Q: The target is the Ricin B lectin domain-containing protein from Mycena, and the binder is a 70-residue minibinder.
Target sequence: MAAPACAILGAFTLVDFQGHVLDVANAVNPVISQTRNPTATTNQQWELATVNNGHAVLASGLSGPQGEVVLGWDTTFNLPNPTFMQALVGPGTDIAFELECVNSTSANFIDGATGLALTAWAAGSGSTISPVTFEFFTGRAQQVWTLEALD
Starting binder sequence: SEEEIEEVAEELLDEFDKTTLEKLQKGVNFNLGDLVDELVEEKVEGTEFDAEEVKAKLVELIEKKYLEPQ

Folding the sequences together gives this model.
Amino acid sequence: MAAPACAILGAFTLVDFQGHVLDVANAVNPVISQTRNPTATTNQQWELATVNNGHAVLASGLSGPQGEVVLGWDTTFNLPNPTFMQALVGPGTDIAFELECVNSTSANFIDGATGLALTAWAAGSGSTISPVTFEFFTGRAQQVWTLEALD
Amino acid sequence: SEEEIEEVAEELLDEFDKTTLEKLQKGVNFNLGDLVDELVEEKVEGTEFDAEEVKAKLVELIEKKYLEPQ
Repeated sequence: MAAPACAILGAFTLVDFQGHVLDVANAVNPVISQTRNPTATTNQQWELATVNNGHAVLASGLSGPQGEVVLGWDTTFNLPNPTFMQALVGPGTDIAFELECVNSTSANFIDGATGLALTAWAAGSGSTISPVTFEFFTGRAQQVWTLEALD
Repeated sequence: SEEEIEEVAEELLDEFDKTTLEKLQKGVNFNLGDLVDELVEEKVEGTEFDAEEVKAKLVELIEKKYLEPQ
């Protein structure tokens, strides 16, 4: 089973259209878009774990012996039409992502079950942080994430 | 009226912006949908405005501001 051209092994950061990174602030939900910390921290690090059909689970660098901390949204999908599908981490929140490569280092992260794409909100003027949600996939810049390997 | 609903939703957008920024900066756990529901419910209490119409307009304004490319 071939990995997508833009997939990388090992830990990486996910950089959005505004140069912010996917972040688990204070090791708690929700997942956000935040300015990169000057020193690499595990709450801004991610790794792909391949599952069936070339889909991948996105594991946070916060994962450890207590269990994986994986990206998803509220897995209790029984509530129809939530106002916003916020990106979350934790047990029962995982997504089998389809990575749709934009180029060799960037991808759209698409929830295989819903077809919705990981989307960074635009940060307000002067703000270093913004929400991250799953939105209708259009390929817009806010849905393009650059995978930057940690050396 | 549609104009009145939009004016109310624009006021709520200002509150949404401020509260969201505050919560994000403090790193407190919060839910965007719950915030929207709370703002709308408080604003329409005791009025003739339909909460669902105000909410729909507020969500539209949020999406235009934060989720549409410029």
Every structure and every binding effect discussed here is computed, not measured. The first step is I62->W/Y66->D, both in the binder's helix 3. I62 packs on the target's F84 and W121. Y66 packs on W121 too, and its backbone hydrogen-bonds to A122 and Q142. Does the pair make this a weaker binder of the target?

A: Yes, much weaker by prediction. The model no longer settles on a reliable placement, so there are no new contacts to read. Perhaps the larger tryptophan doesn't fit, or the charged aspartate is a poor substitute for an aromatic ring against W121. The pair can't say which. The parent sequence stays as it was.

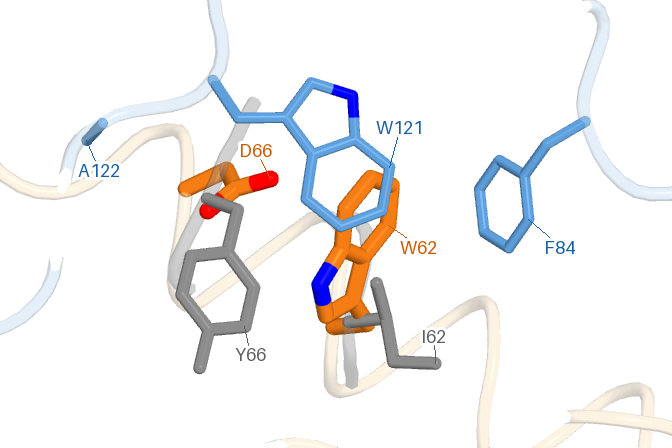
Close-up of I62->W/Y66->D laid onto the earlier design's pose, with the old side chains gray, the new ones orange and the target's F84, W121 and A122 blue. Throughout, dashed lines are the polar contacts of just the one model drawn; only those that persist from model to model count as bonds in the text.

Q: Take I62->W alone, then, with Y66 kept. The isoleucine sits against the target's F84 and W121. Describe the predicted binding consequence.

A: Decline, and a large one. Again the binder has no dependable modelled position. Tryptophan is just as water-shy as isoleucine but much bulkier, so size is the likely problem. This substitution is enough to do the damage by itself, which leaves the effect of Y66->D unknown. The parent sequence is unchanged.

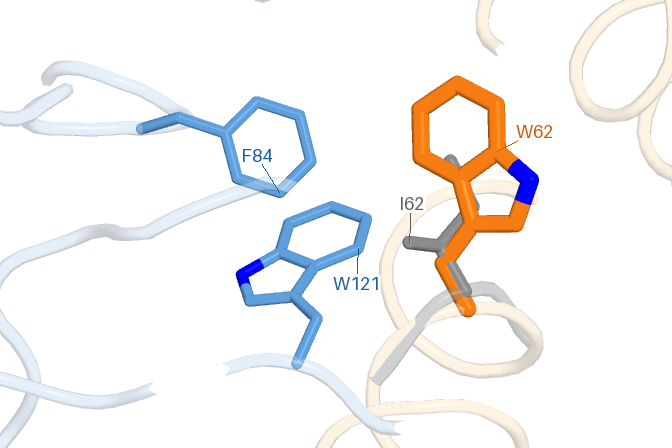
Close-up of I62->W beside the target's F84 and W121.

Q: The next step is V59->S/L67->A, also in helix 3. V59 only grazes the target's T83, while L67 packs on W121 and E135 and its backbone hydrogen-bonds to R140. Would the pair strengthen how the binder grips the target?

A: No, the predicted grip is far weaker, and the pose can't be trusted enough to list contacts. Both substitutions remove greasy surface. L67 has more contact to lose, but the two changes aren't separated here. Neither is kept.

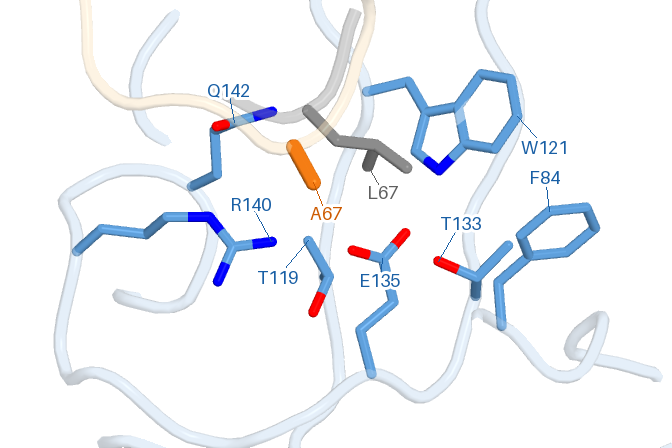
Close-up of L67->A near the target's W121, E135 and R140.

Q: Now L24->S in helix 1. The leucine packs on the target's I129, S130 and P131. Does serine make this a weaker binder?

A: Yes, weaker by prediction, by a clear margin. S24 still meets I129 but loses S130 and P131. Elsewhere, the binder's D34 and D37 gain hydrogen bonds to the target's N81, yet these don't make up the difference. A small polar side chain probably covers too little of this patch. L24 stays.

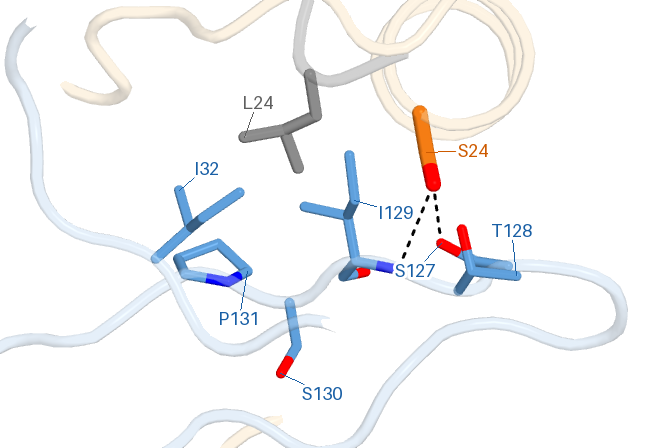
Close-up of L24->S near the target's I129, S130 and P131.

Q: F16->M, also in helix 1: the phenylalanine packs on the target's W121. What is the expected consequence?

A: Decline, again large. No reliable placement emerges with M16. Methionine is greasy but has no ring, so the likely loss is an aromatic partner for W121. F16 stays in the parent sequence.

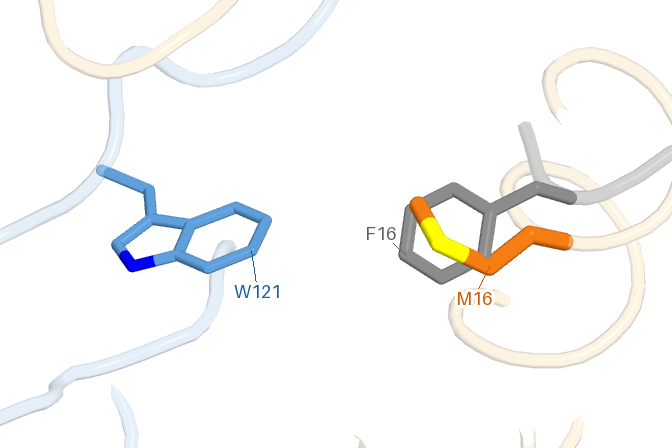
Close-up of F16->M beside the target's W121.

Q: V28->E is in the loop between helices 1 and 2, where the valine has no lasting contact with the target. Would glutamate strengthen the grip?

A: Yes, binding is predicted to be stronger, so E28 enters the parent sequence. The contacts explain little: E28 comes only loosely near the target's V28, N29 and P30. One possibility is that a charged side chain simply suits an exposed loop better than a greasy one.

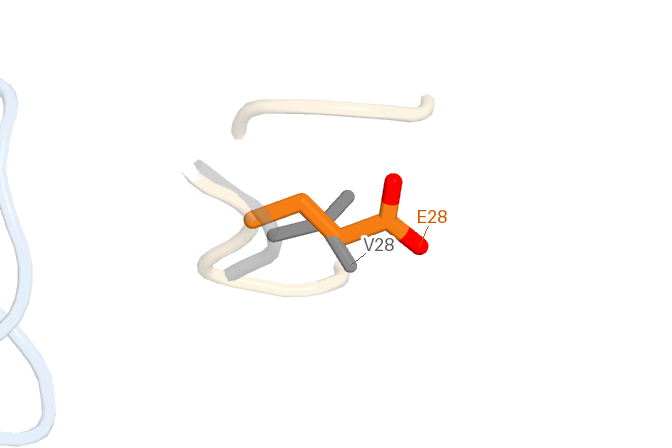
Close-up of V28->E in the binder's loop, with no target residue close enough to be drawn.

Q: With E28 in place, the next step is D34->N/I62->R. D34, in helix 2, has no steady target contact; I62 packs on the target's F84 and W121. Does this pair weaken the binder?

A: Yes, it is computed to be much weaker. That is surprising on contacts alone: R62 still packs on F84 and W121 and adds a salt bridge with the target's E135, while N34 touches nothing steadily. The binder's E63 also no longer crowds E135. The contacts don't explain the loss, though placing a charge against greasy residues may carry a cost. Both substitutions are dropped.

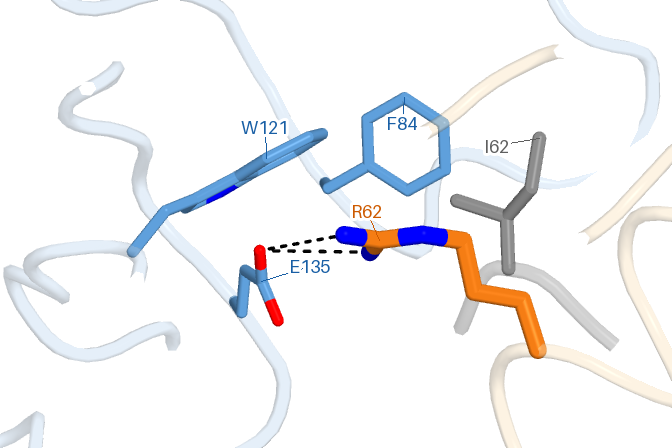
Close-up of I62->R, with the old binder laid onto the new pose, near the target's F84, W121 and E135.

Q: Next is K55->W/L67->E in helix 3. K55 packs on the target's T83 and hydrogen-bonds to it; L67 packs on W121 and E135, with its backbone bonded to R140. A verdict on the predicted consequence?

A: Decline, a large one. W55 shifts to the target's N81, and E67 has only passing contact with R140 and Q142. A likely factor is that E67 brings negative charge to a site beside the target's own E135, but W55 may share the blame. The parent sequence keeps K55 and L67.

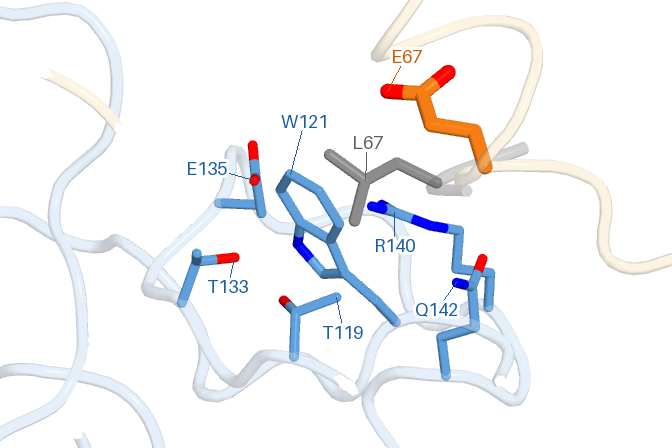
Close-up of L67->E near the target's W121, E135, R140 and Q142.

Q: L24->I/K55->E comes next. L24 packs on the target's I129, S130 and P131, and K55 packs on and hydrogen-bonds to T83. Would these strengthen the grip?

A: No, the modelled grip is far weaker. I24 reaches I32 and I129 but leaves S130 and P131, and E55 only brushes T83. New packing by the binder's L21 on I129 and N31 on F77 doesn't rescue it, nor does E63 moving away from E135. The lost contacts at both sites probably matter, in unknown shares. Neither substitution is kept.

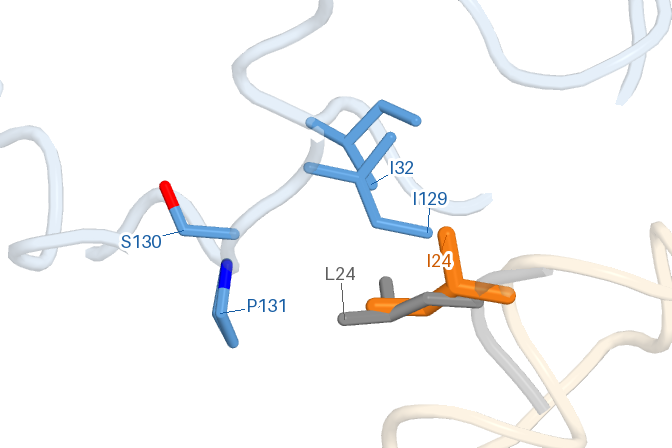
Close-up of L24->I near the target's I32, I129, S130 and P131.

Q: Consider F30->L/L32->R. F30, in the loop, packs on the target's P30. L32, at helix 2, packs on F84, Q86, W121 and P131, and its backbone hydrogen-bonds to Q86. Is the result a weaker binder?

A: Yes, much weaker, according to the prediction. R32 keeps F84 and P131 and hydrogen-bonds to Q86, but loses W121. L30 trades its packing for a backbone hydrogen bond to Q86. Farther off, K55's bond to T83 and Y66's to Q142 disappear, though E68's backbone now bonds to Q142. A charged side chain is probably a poor match for this greasy pocket, though F30->L may contribute. The parent sequence stands.

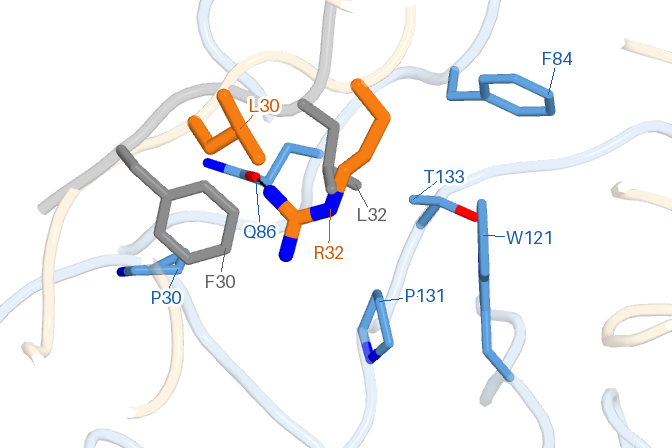
Close-up of F30->L/L32->R near the target's P30, F84, Q86, W121 and P131.

Q: Now L32->N/L67->K. L32 has the contacts just described, and L67 packs on the target's W121 and E135. What is the predicted consequence?

A: Decline, and a large one. The binder has no trustworthy pose, so its contacts can't be read. Each substitution puts a polar or charged group where a leucine met W121, a likely mismatch, but their effects can't be separated. Both leucines stay.

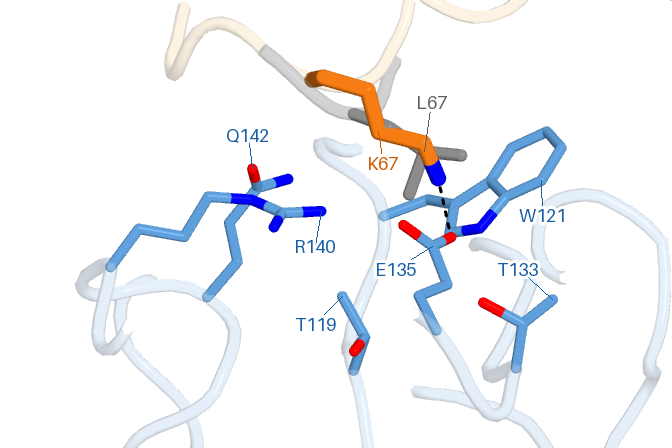
Close-up of L67->K near the target's W121, E135, R140 and Q142.

Q: L21->Q/E63->H joins helix 1 and helix 3. L21 lies only loosely near the target's S127, and E63 holds its negative charge close to the target's E135. Would this strengthen the grip?

A: Yes, predicted binding is stronger, and both substitutions join E28 in the parent sequence. Q21 hydrogen-bonds to S127, and H63 sits loosely by F84 and E135. The binder's N29 now packs on the target's N29, and F30 swaps its packing on P30 for a backbone hydrogen bond to Q86. A new polar contact and the removal of a charge clash both fit the gain, but the pair doesn't divide the credit.

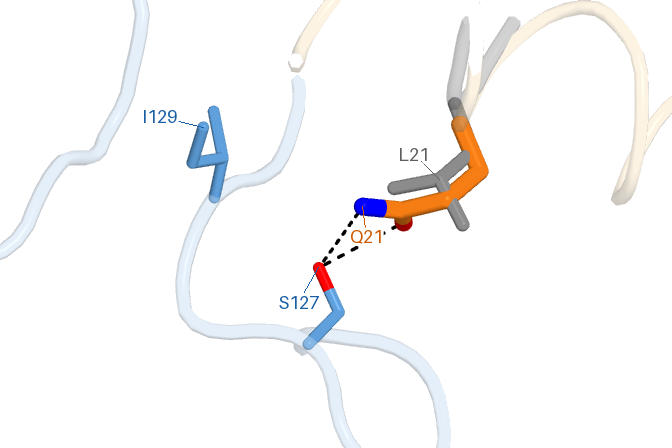
Close-up of L21->Q near the target's S127 and I129.

Q: Position 16 again, with F16->L. The phenylalanine still packs on the target's W121. Does leucine make a weaker binder?

A: Yes, far weaker by prediction. L16 holds no steady contact with the target, and F30 packing on P30 again doesn't compensate. Like methionine, leucine is greasy but lacks the ring, so the same inference holds. F16 remains.

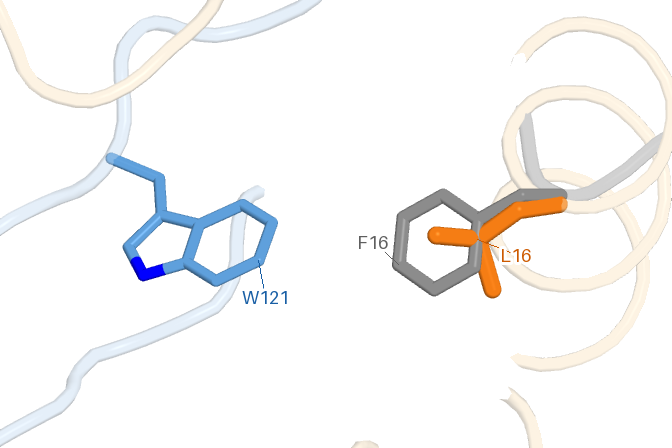
Close-up of F16->L beside the target's W121.

Q: What of L24->V, where the leucine packs on the target's I129, S130 and P131? A verdict on the expected consequence.

A: Decline, a clear one. V24 packs on I32 and I129, leaving S130 and P131. Q21 gains packing on I129, and N29's side chain bonds to the backbone of the target's N29, but F30's backbone bond to Q86 and K55's packing on T83 are lost. Valine is probably too short to cover the whole patch. L24 stays.

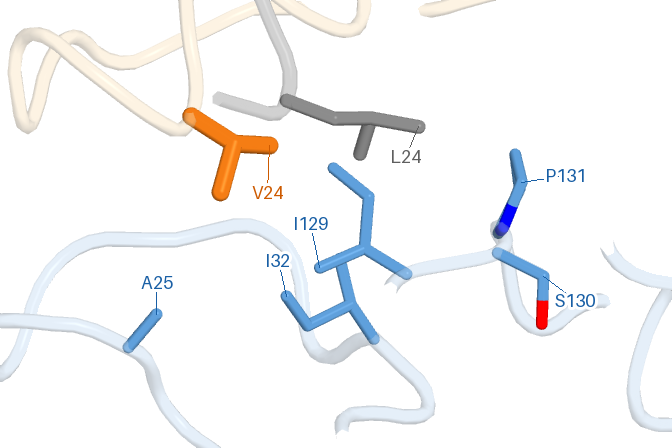
Close-up of L24->V near the target's I32, I129, S130 and P131.

Q: And L24->E, at that same patch of I129, S130 and P131? Would it strengthen the grip?

A: No, the grip is predicted to be much weaker. E24 packs only on I129, while Q21's hydrogen bond to S127 and the binder N29's packing on the target's N29 both vanish. A charged group likely suits this mostly greasy contact badly. The parent sequence is unchanged.

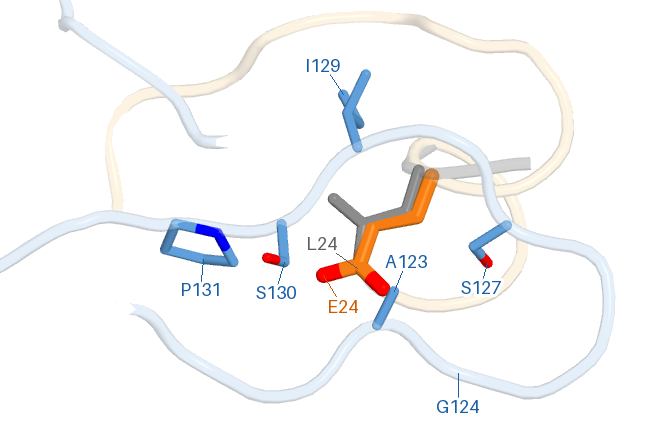
Close-up of L24->E, with the old binder laid onto the new pose, near the target's S127, I129, S130 and P131.

Q: L32->T is a single substitution in helix 2. The leucine packs on the target's F84, Q86, W121 and P131, with a backbone bond to Q86. Does threonine weaken the binder?

A: Yes, by a large margin in the prediction. T32 keeps F84, W121 and P131 but loses both contacts with Q86, and F30's backbone bond to Q86 goes too. V36 gains packing on T83 and F84, without making up for it. Threonine is smaller and more polar, so it probably fills this site less well. L32 stays.

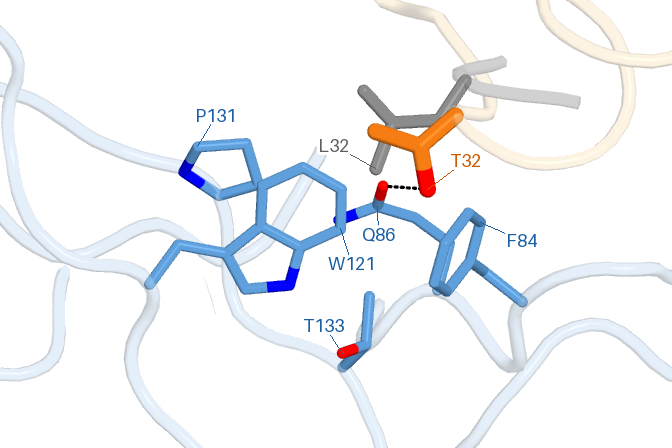
Close-up of L32->T near the target's F84, Q86, W121 and P131.

Q: Which design stands at the end?

A: The best is the starting sequence with L21->Q, V28->E and E63->H, predicted to bind far more strongly than the start.
Final binder sequence: SEEEIEEVAEELLDEFDKTTQEKLQKGENFNLGDLVDELVEEKVEGTEFDAEEVKAKLVELIHKKYLEPQ

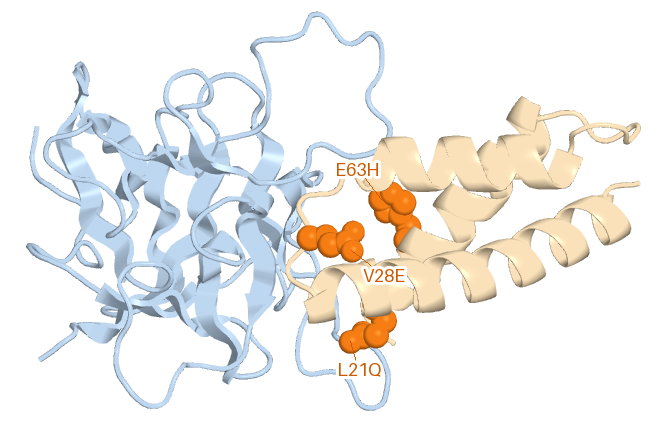
The whole final complex, with the target pale blue, the binder pale orange and the side chains that differ from the start shown as orange spheres.

Q: What does this target want from a binder?

A: The predictions favor a greasy core around the target's W121. Position 16 needs an aromatic ring, since leucine and methionine both fail there. Position 32 needs leucine: threonine alone is costly, and arginine and asparagine fare badly in pairs. Position 62 favors isoleucine. Tryptophan alone is costly, and arginine does poorly alongside another change.

Position 24 wants leucine, which spans I129, S130 and P131. Serine, valine and glutamate each lose part of that patch, as does isoleucine in a pair. Leucine at 67 and lysine at 55 also look worth keeping, but their replacements were only tried in pairs, so that advice is less certain. Y66's own role is unresolved.

At the edges, polarity can help. Glutamate at 28 is favored, for reasons the contacts leave unclear, and glutamine at 21 with histidine at 63 is favored as a pair. Avoid charged or undersized side chains in the greasy core, and be wary of negative charge near the target's E135.